A tyrosine sits midway along a helix of the MPN domain-containing protein from Paenibacillus, with hydrophobic and charged residues around it. That helical face was the target site for an antibody Fv.

Target sequence: MKSQLLHITTQAYDRLIASCLEALPREACGILTGEQDIGKIIDVAAISNVHPSPSAAFAFAPDDWVKAYYRMQKSRQSLLGFFHSHPTSPPHPSTADELGIHTDDLLLSYWIISLQQPLQPEIQAYCYMNGCFQPAQWAIAD

Starting Fv: VH: QVQLQESGPGLVKPSETLSLTCTVSGFSVSDDLWHWVRQAPGKGLEWLGVIIDDGDTFYNTPFTSRLTISVDTSKNQFSLKLSSVTAADTAVYYCARQRSMTFDHWGQGTLVTVSS VL: EIVLTQSPDFQSVTPKEKVTITCRASQSVSNYLHWYQQKPDQSPKLLIKHASESVSGIPSRFSGSGSGTDFTLTINSLEAEDAATYYCQQSLMLPPTFGQGTKLEIK

Here is the predicted structure of the unmutated complex.
């Protein structure tokens, strides 16, 4: 039951890919939002990456994070997950990713977008289960 | 250093509009989140609303029909208007900056008395 | 709306004593819980951010702990200038909310 298929709308998926491409050669990062009861991602908010080495890592700009969080609440959406991109590596979590932005909340998903081939983005979603990130299946669903 | 200064009339008649301005110095009003918080005499702090960088606003539920927060970037100011006031709106009104989820700078506060 | 309940409402304390103030949230706020000090006729001042992080310019006698729903502000060796009202505040959900306050007075 908890390993069910993750859902994202066409519009949110297109915004996700566009945001990741726009950030090149830097890592993009941000949040994925939607209706908590359904767990469907319907919106994406990119957050400025202020990491000192932004082509290989990410850190949320604190003020942009807060603004995105408040806009999500104003639109009556819930936080469903996080995303970041890998401009030159596969969509697999690094050790820093595993130590970074995860919680005990099993409803959150973690999406990594590889842009090694920018015309053919490779996306892998993860859920945090049993103390680690585990691959999750996802589909576009309108 | 960021400094915030509230200004406006200290006395407002019932049914009229309370209008306050917060002047920001040491930082641009365009860059952060700007809040109004009030405190009735002898009471706790009550959050009123916030304006963010594109002029988008969120108001606390009891105030959604009466409260307007706006920004004037040319004067580096943001403002509060609260319409149809009653004695229950008598309070010290604070402006505050939010950064990294905290209210790290506050104005000195201004007492507004609604007297009928 | 997340309700924050502080304890105690009021405490009369002797200088040099350790003071503990608690804040309980009606639902988890993770570590998005902050503490403010308000002296008479002054605006609030940030003391502790994110449950336990120090703030520049705040004396080291102030410390915070907790996560989720239960939080504590501790003043080690109270000083006379610490007479004030203390508020917890959560920033996880709109509207941001404050505890009802804890007033400390010096005996």
């Amino acid at each position: 039951m908890k390993s069910q298929l993750l859902h994202i709308t066409t519009q949110a998926y297109d915004r996700l890919i566009a945001s990741c491409l726009e950030a090149l050669p830097r890592e993009a990062c941000g949040i994925l939002t939607g209706e908590q009861d359904i767990g469907k991602i319907i919106d994406v908010a990119a957050i400025s990456n202020v990491h000192p080495s932004p082509s290989a890592a990410f850190a949320f700009a604190p003020d942009d994070w807060v603004k995105a969080y408040y806009r999500m609440q104003k639109s009556r959406q819930s936080l469903l997950g996080f995303f970041h991109s890998h401009p030159t590596s596969p969509p697999h979590p690094s050790t820093a990713d595993e130590l970074g932005i995860h919680t005990d909340d099993l409803l959150l998903s973690y999406w990594i977008i590889s842009l090694q081939q920018p015309l053919q983005p490779e996306i892998q979603a993860y859920c945090y289960m049993n103390g680690c990130f585990q691959p999750a299946q996802w589909a576009i669903a309108d | 250093q960021v400094q915030l200064q509230e200004s406006g009339p200290g006395l407002v008649k019932p049914s009229e509009t309370l209008s306050l301005t917060c002047t920001v110095s040491g930082f641009s009003v365009s860059d952060d989140l700007w809040h109004w918080v009030r405190q009735a005499p002898g009471k706790g702090l009550e959050w009123l609303g916030v304006i963010i960088d594109d002029g988008d606003t969120f108001y606390n539920t009891p105030f959604t029909s009466r409260l307007t927060i706006s920004v004037d970037t040319s004067k580096n100011q943001f403002s509060l208007k609260l319409s149809s006031v009653t004695a229950a709106d008598t309070a010290v009104y604070y402006c505050a900056r939010q950064r990294s989820m905290t209210f790290d700078h506050w104005g000195q506060g201004t007492l507004v008395t609604v007297s009928s | 709306e997340i309700v924050l309940t502080q304890s105690p409402d009021f405490q009369s304390v002797t200088p040099k004593e350790k003071v503990t103030i608690t804040c309980r949230a009606s639902q988890s706020v993770s570590n998005y819980l902050h503490w403010y000090q308000q002296k008479p006729d002054q605006s609030p001042k940030l003391l502790i951010k994110h449950a336990s992080e120090s703030v520049s310019g705040i004396p080291s006698r102030f410390s915070g702990s907790g996560s989720g729903t239960d939080f504590t502000l501790t003043i080690n060796s109270l000083e006379a200038e610490d007479a004030a009202t203390y508020y917890c505040q959560q920033s996880l959900m709109l509207p941001p909310t404050f505890g009802q306050g804890t007033k400390l007075e010096i005996k």

All structures and binding outcomes here came from computed models of the complex, and none was measured. Numbering is sequential along each chain and follows no antibody scheme. Each variant was built on the template, meaning the best design so far, and compared with it.

In the starting model, heavy-chain L33 and Q98 and light-chain L94 surrounded that tyrosine, target Y70. Heavy-chain D53 formed salt bridges with target K67 and R71, and heavy-chain R99 formed one with target D63.

## Variant 1

Heavy-chain R99->G / light-chain L94->I was predicted to impair binding severely. In the template, the CDR-H3 arginine paired with target D63, while the CDR-L3 leucine lay against target Y70 and Q73. The variant could not be placed reliably on the target. Losing the salt bridge and loosening the loop with glycine was a plausible cause, though the isoleucine may have contributed.

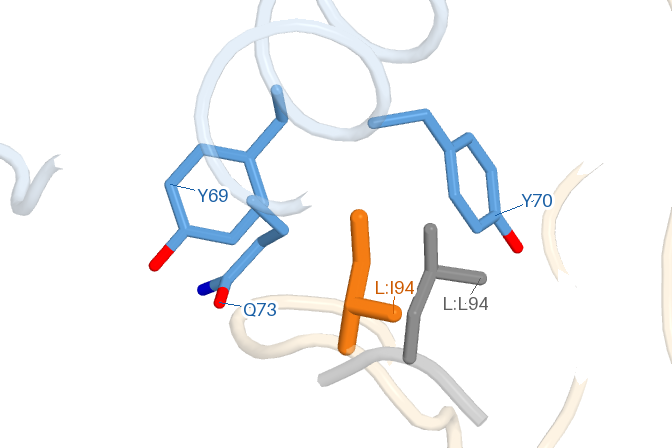
Light-chain L94->I is shown with the old side chain in gray, the new one in orange, and target Y69, Y70 and Q73 in blue. Here and below, any dashes link polar atoms that lie close in one sampled model; the description keeps to bonds found in a majority of the models.

## Variant 2

With light-chain P96->L, predicted affinity increased, and this design became the template. Both side chains only grazed target Y70, but nearby light-chain S91 gained a backbone hydrogen bond to it. Proline restricts the backbone, so replacing it may have let CDR-L3 settle more comfortably against the helix.

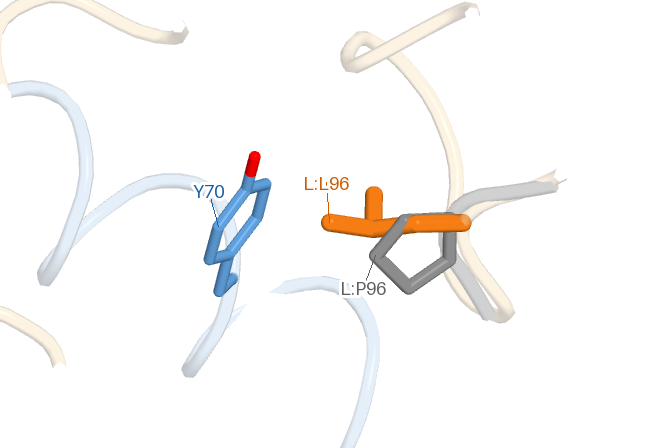
Light-chain P96->L is shown beside target Y70.

## Variant 3

Heavy-chain D56->S was strongly disfavored by the calculation. This CDR-H2 aspartate had formed a salt bridge with target R71, and without it no dependable complex emerged. Serine is polar but uncharged, so this lone change suggested that the basic end of the site needed a negative partner here.

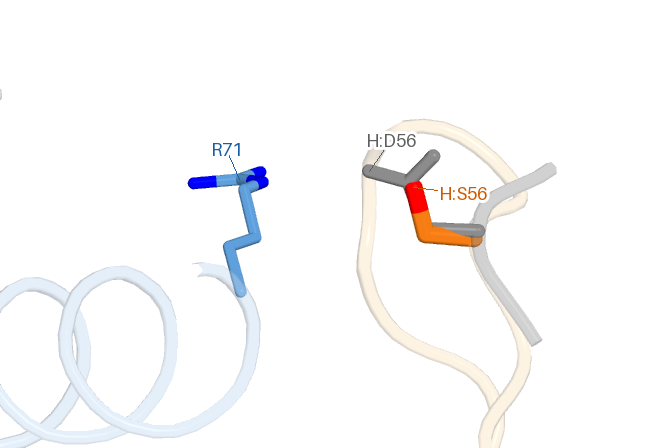
Heavy-chain D56->S is shown with target R71.

## Variant 4

Predicted affinity was far lower for heavy-chain L33->E / light-chain S30->F / light-chain L92->D / light-chain L94->K. The leucines had together covered target V66, K67, Y69 and Y70, whereas the serine only brushed target D104. The new binding geometry was uncertain. Charged groups are costly to strip of water, so placing them on a largely nonpolar surface probably hurt, although no single change could be blamed.

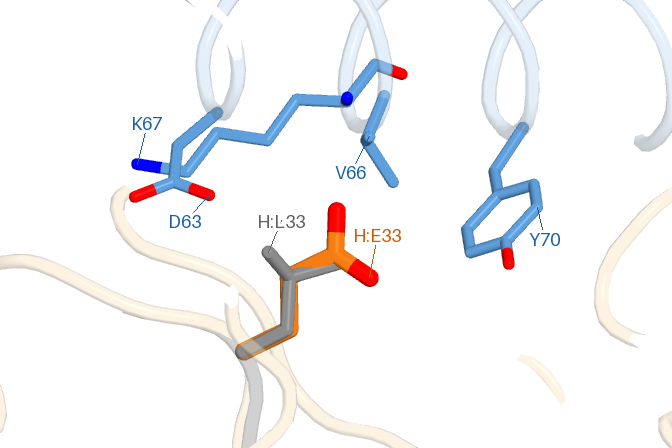
Heavy-chain L33->E is laid onto the template's pose, near target D63, V66, K67 and Y70.

## Variant 5

Heavy-chain D31->G / heavy-chain M101->F was predicted to improve binding, and both changes were carried forward. Position 31 in CDR-H1 kept its backbone hydrogen bond to target K67. In CDR-H3, methionine had rested on target V66, while phenylalanine also reached W65, Y69 and Y70. A broad, rigid ring suits such an aromatic patch and seemed the likelier contributor, but it was not tested alone.

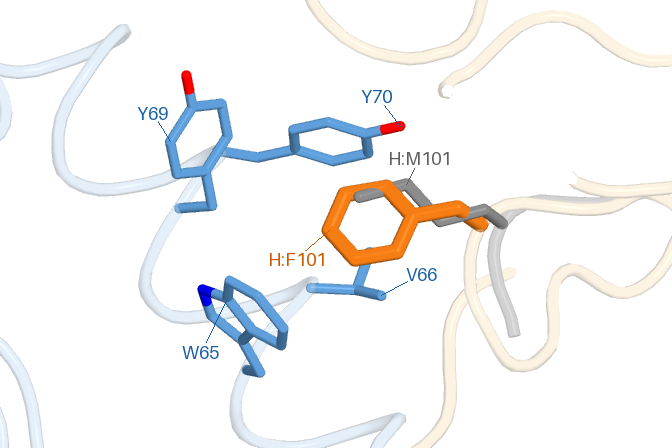
Heavy-chain M101->F is shown among target W65, V66, Y69 and Y70.

## Variant 6

After heavy-chain D56->R / light-chain S91->F, predicted affinity decreased sharply. The aspartate had paired with target R71, and the serine had made a backbone hydrogen bond to target Y70. No trustworthy arrangement was found for the variant. Arginine would be expected to repel target R71 and K74, in keeping with variant 3, and phenylalanine may also have crowded CDR-L3.

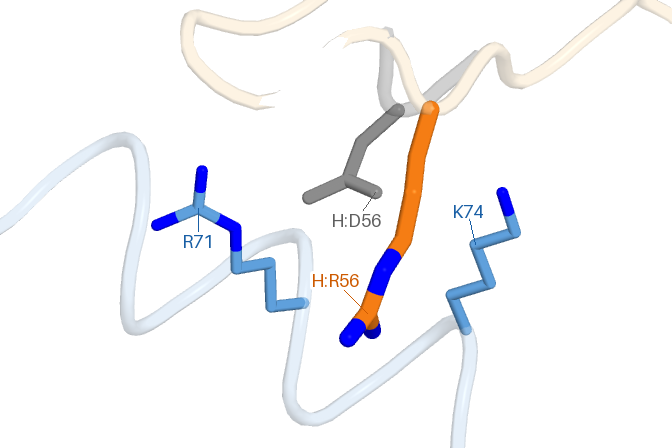
Heavy-chain D56->R is superimposed on the template's pose, beside target R71 and K74.

## Variant 7

On its own, light-chain L92->S was predicted to be harmful. Serine kept the backbone hydrogen bond to target Q73 and added one to Y69, but gave up leucine's nonpolar contact with that ring. Elsewhere, heavy-chain D56 gained a salt bridge to target K74, while heavy-chain G31 lost its bond to target K67 and light-chain M93 lost contact with target Q73. The position appeared to prefer a larger, hydrophobic side chain.

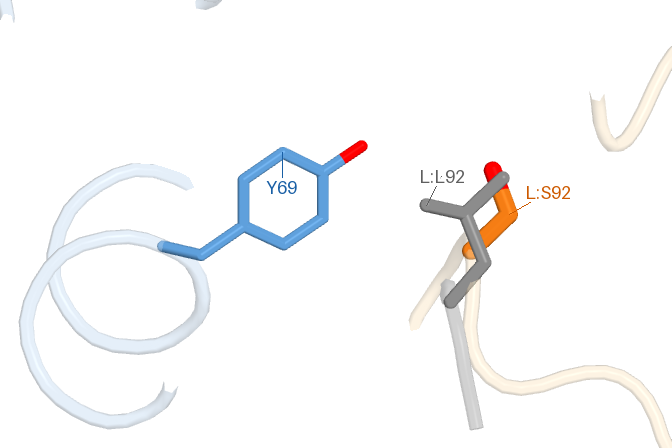
Light-chain L92->S is shown next to target Y69.

## Variant 8

The calculation strongly disfavored light-chain S91->W / light-chain L92->M. These CDR-L3 positions had made backbone hydrogen bonds to target Y70 and Q73, with the leucine also leaning on Y69. The new model was too uncertain for its contacts to be read. As in variant 6, a large ring at light-chain position 91 may not have fitted, though both tests included another change.

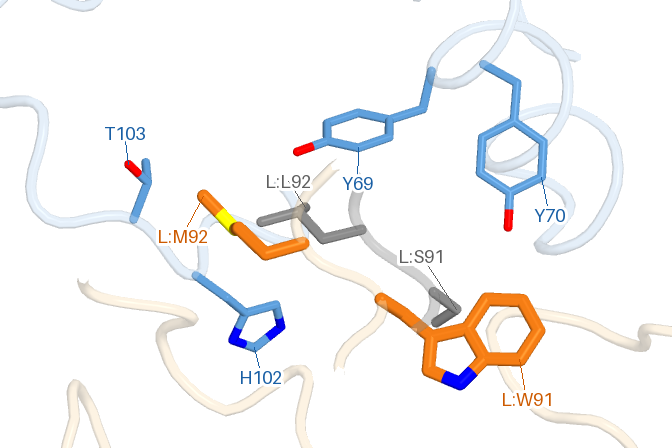
Light-chain S91->W / light-chain L92->M is shown with target Y69, Y70, H102 and T103.

## Variant 9

Heavy-chain Q98->V / heavy-chain S100->Y gave a much lower predicted affinity. In CDR-H3, valine lost glutamine's hydrogen bond and close contact with target Y70, while tyrosine found new contacts with target P62 and W65. Light-chain L92 gained a backbone bond to target Y69, but light-chain S91 and M93 lost their links to target Y70 and Q73. Added contact at the edge apparently did not offset disturbance at the center.

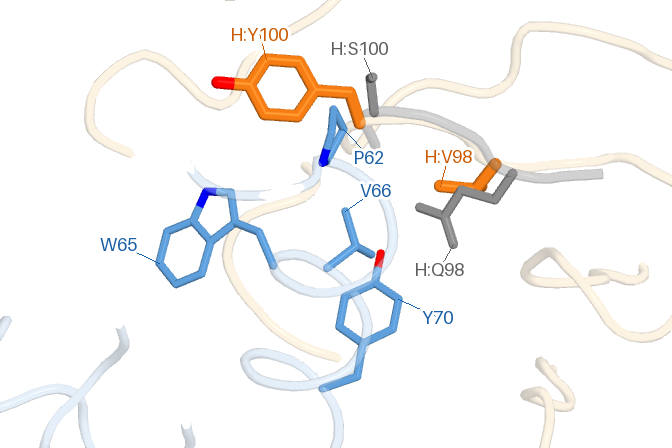
Heavy-chain Q98->V / heavy-chain S100->Y is shown with target P62, W65, V66 and Y70.

## Variant 10

Predicted affinity was higher with heavy-chain F58->I / heavy-chain R99->K, which became the template. The CDR-H2 phenylalanine had made no consistent contact, whereas isoleucine nestled against target Y70 and K74. Lysine preserved arginine's contact and salt bridge with target D63. The smaller, branched side chain may have fitted the helix better, though the two effects were not separated.

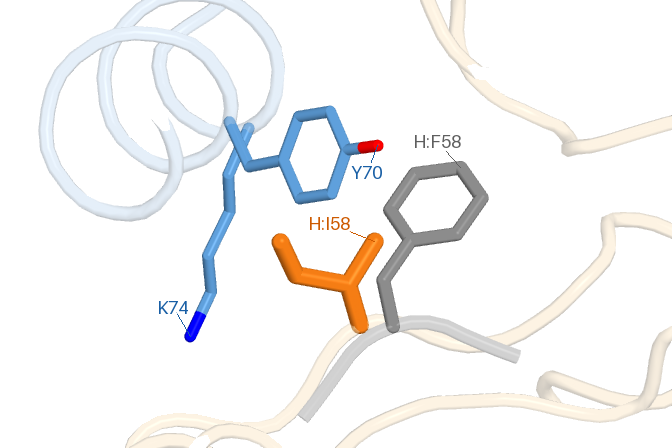
Heavy-chain F58->I is shown beside target Y70 and K74.

## Variant 11

Heavy-chain G31->D / light-chain S91->A / light-chain L94->A / light-chain L96->P was predicted to be very harmful. In the template, both leucines touched target Y70, and light-chain L94 also met Q73 of the target. The glycine and serine made backbone bonds to target K67 and Y70. No reliable placement resulted. The first and last changes restored starting residues, and removing both leucines probably thinned the nonpolar cover around the tyrosine.

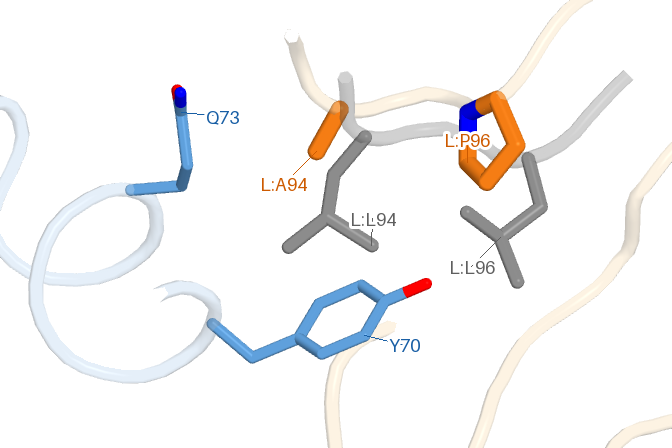
Light-chain L94->A / light-chain L96->P is shown with target Y70 and Q73.

## Variant 12

Heavy-chain L33->I / light-chain M93->L was predicted to be harmless but no better, so the template stayed. Isoleucine still met target V66 and K67 but no longer Y70, and the new leucine only skimmed target Q73, where methionine had rested. Heavy-chain F101 and light-chain S91 also lost contacts with target Y70, while light-chain L92 gained a backbone bond to target Y69. The contacts did not explain why these losses cost so little.

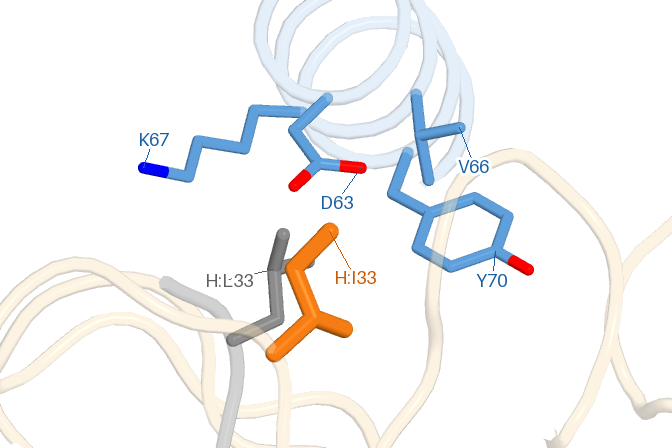
Heavy-chain L33->I is shown among target D63, V66, K67 and Y70.

## Variant 13

Predicted affinity decreased with heavy-chain I52->L / light-chain Y32->F. In CDR-H2, leucine kept isoleucine's contact with target R71 but not with K67. In CDR-L1, removing the tyrosine hydroxyl removed a hydrogen bond to target W65. Contacts with target Y70 and Q73 were also lost elsewhere. Either change could have mattered, since even similar side chains differ in shape or bonding.

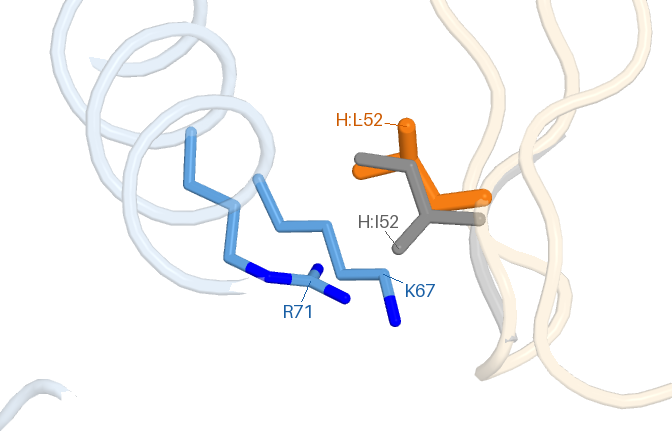
Heavy-chain I52->L is shown with target K67 and R71.

## Variant 14

Heavy-chain G31->T / heavy-chain D53->I was predicted to impair binding. Threonine retained the backbone bond to target K67, as aspartate and glycine had. Isoleucine still touched that lysine but could not replace the CDR-H2 aspartate's salt bridges to target K67 and R71. The missing negative charge was therefore the more likely cause.

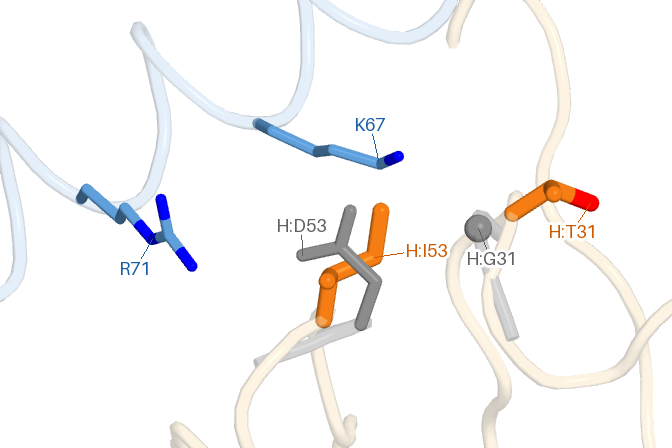
Heavy-chain G31->T / heavy-chain D53->I is shown near target K67 and R71.

## Variant 15

For heavy-chain Q98->K / heavy-chain K99->Q, predicted affinity was far lower. The new lysine lay against target Y70 without glutamine's hydrogen bond, and the new glutamine lost the salt bridge to target D63. Elsewhere, contacts with target Y69 were gained, while heavy-chain L33 slipped off target Y70 and light-chain L94 packed less against target Q73. Moving the positive charge by one residue seemed to leave it without an acidic partner.

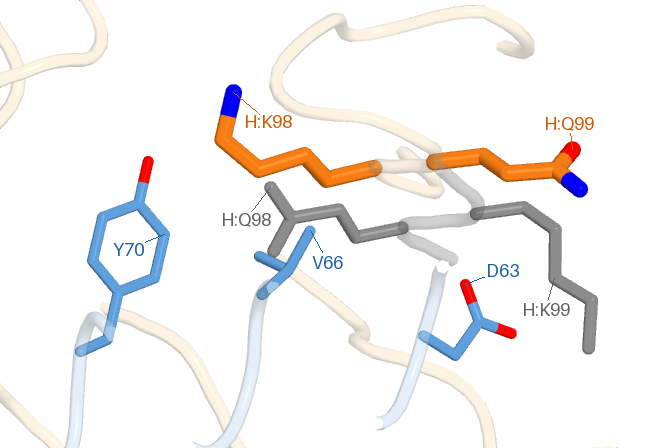
Heavy-chain Q98->K / heavy-chain K99->Q is shown with target D63, V66 and Y70.

## Variant 16

The calculation disfavored heavy-chain T57->Y / heavy-chain Q98->V. Tyrosine kept the CDR-H2 backbone bond to target K74, while valine again lost glutamine's hold on target Y70. Heavy-chain H35, V50 and I52 gained contact with that ring, but heavy-chain F101 and light-chain S91 lost theirs, and heavy-chain S100 lost a backbone bond to target D63. Valine may have suited CDR-H3 poorly, though it was never tried alone.

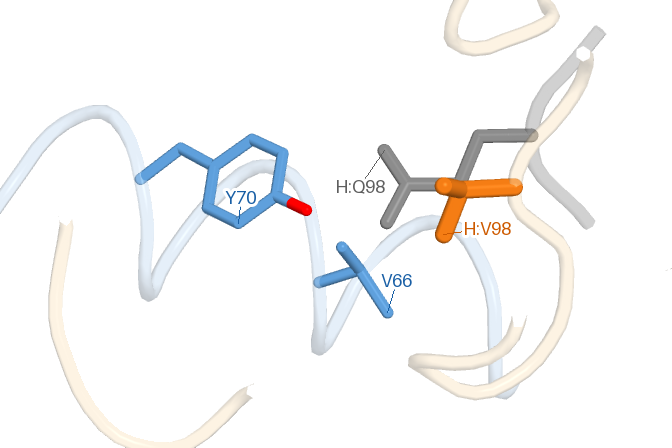
Heavy-chain Q98->V is shown beside target V66 and Y70.

## Variant 17

Heavy-chain D32->K / heavy-chain D54->E / heavy-chain Q98->D / light-chain L92->F was predicted to be helpful, and all four changes were kept. In CDR-H1, aspartate had placed a negative charge close to target D63, whereas lysine formed a salt bridge with it. Heavy-chain K99 and S100 lost their own links to that residue.

Heavy-chain position 54 made no consistent contact before or after, and heavy-chain D98 gave up the hydrogen bond to target Y70, so that bond was evidently dispensable here. Light-chain F92 kept the backbone bond to target Q73 and traded leucine's packing against Y69 for another, while heavy-chain F101 regained contact with target Y69. Turning repulsion into attraction was a plausible source of the gain, but no change was isolated.

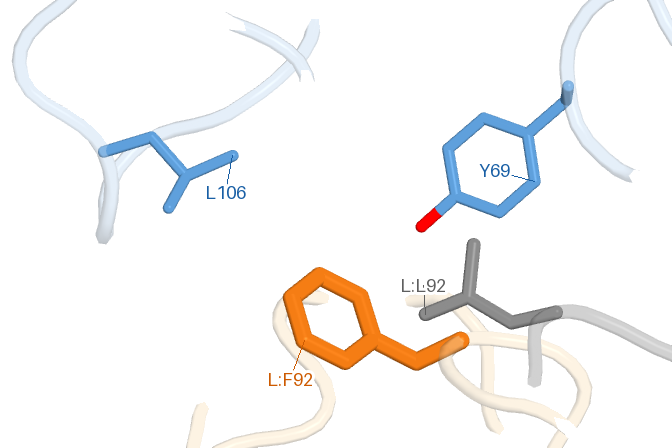
Light-chain L92->F is shown with target Y69 and L106.

## What the predictions favored

Variant 17 was the best design overall, with a confidently modelled interface and a much higher predicted affinity than the starting Fv.

Final Fv: VH: QVQLQESGPGLVKPSETLSLTCTVSGFSVSGKLWHWVRQAPGKGLEWLGVIIDEGDTIYNTPFTSRLTISVDTSKNQFSLKLSSVTAADTAVYYCARDKSFTFDHWGQGTLVTVSS VL: EIVLTQSPDFQSVTPKEKVTITCRASQSVSNYLHWYQQKPDQSPKLLIKHASESVSGIPSRFSGSGSGTDFTLTINSLEAEDAATYYCQQSFMLPLTFGQGTKLEIK

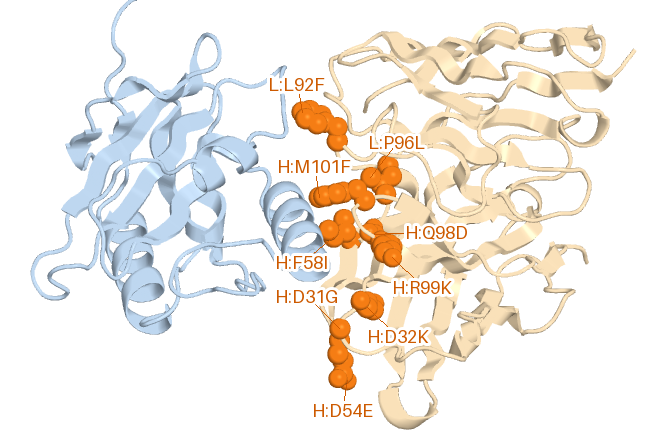
The whole final complex is shown with the target in pale blue, the binder in pale orange, and side chains that differ from the start as orange spheres.

At the center of the site, the predictions favored hydrophobic side chains around target Y70. Heavy-chain L33 and I58 and light-chain L94 and L96 supplied aliphatic ones, and the aromatic ring of heavy-chain F101 spanned target W65, V66, Y69 and Y70.

Around this core, they favored complementary charges. Acidic heavy-chain D53 and D56 faced target R71, with the latter also reaching K74 and heavy-chain I52 lying alongside. Target D63 had a basic partner in every template, first at heavy-chain position 99 and finally at 32. Backbone hydrogen bonds from heavy-chain positions 31 and 57 and light-chain positions 92 and 94 completed the rim, and light-chain position 92 fared better with leucine than with serine.

The clearest thing to avoid was removing the acid at heavy-chain position 56. Combined changes also argued, less directly, against charging or shrinking the core leucines, placing large rings at light-chain position 91, putting valine or lysine at heavy-chain position 98, losing the acid at heavy-chain position 53, or leaving target D63 without a positive partner.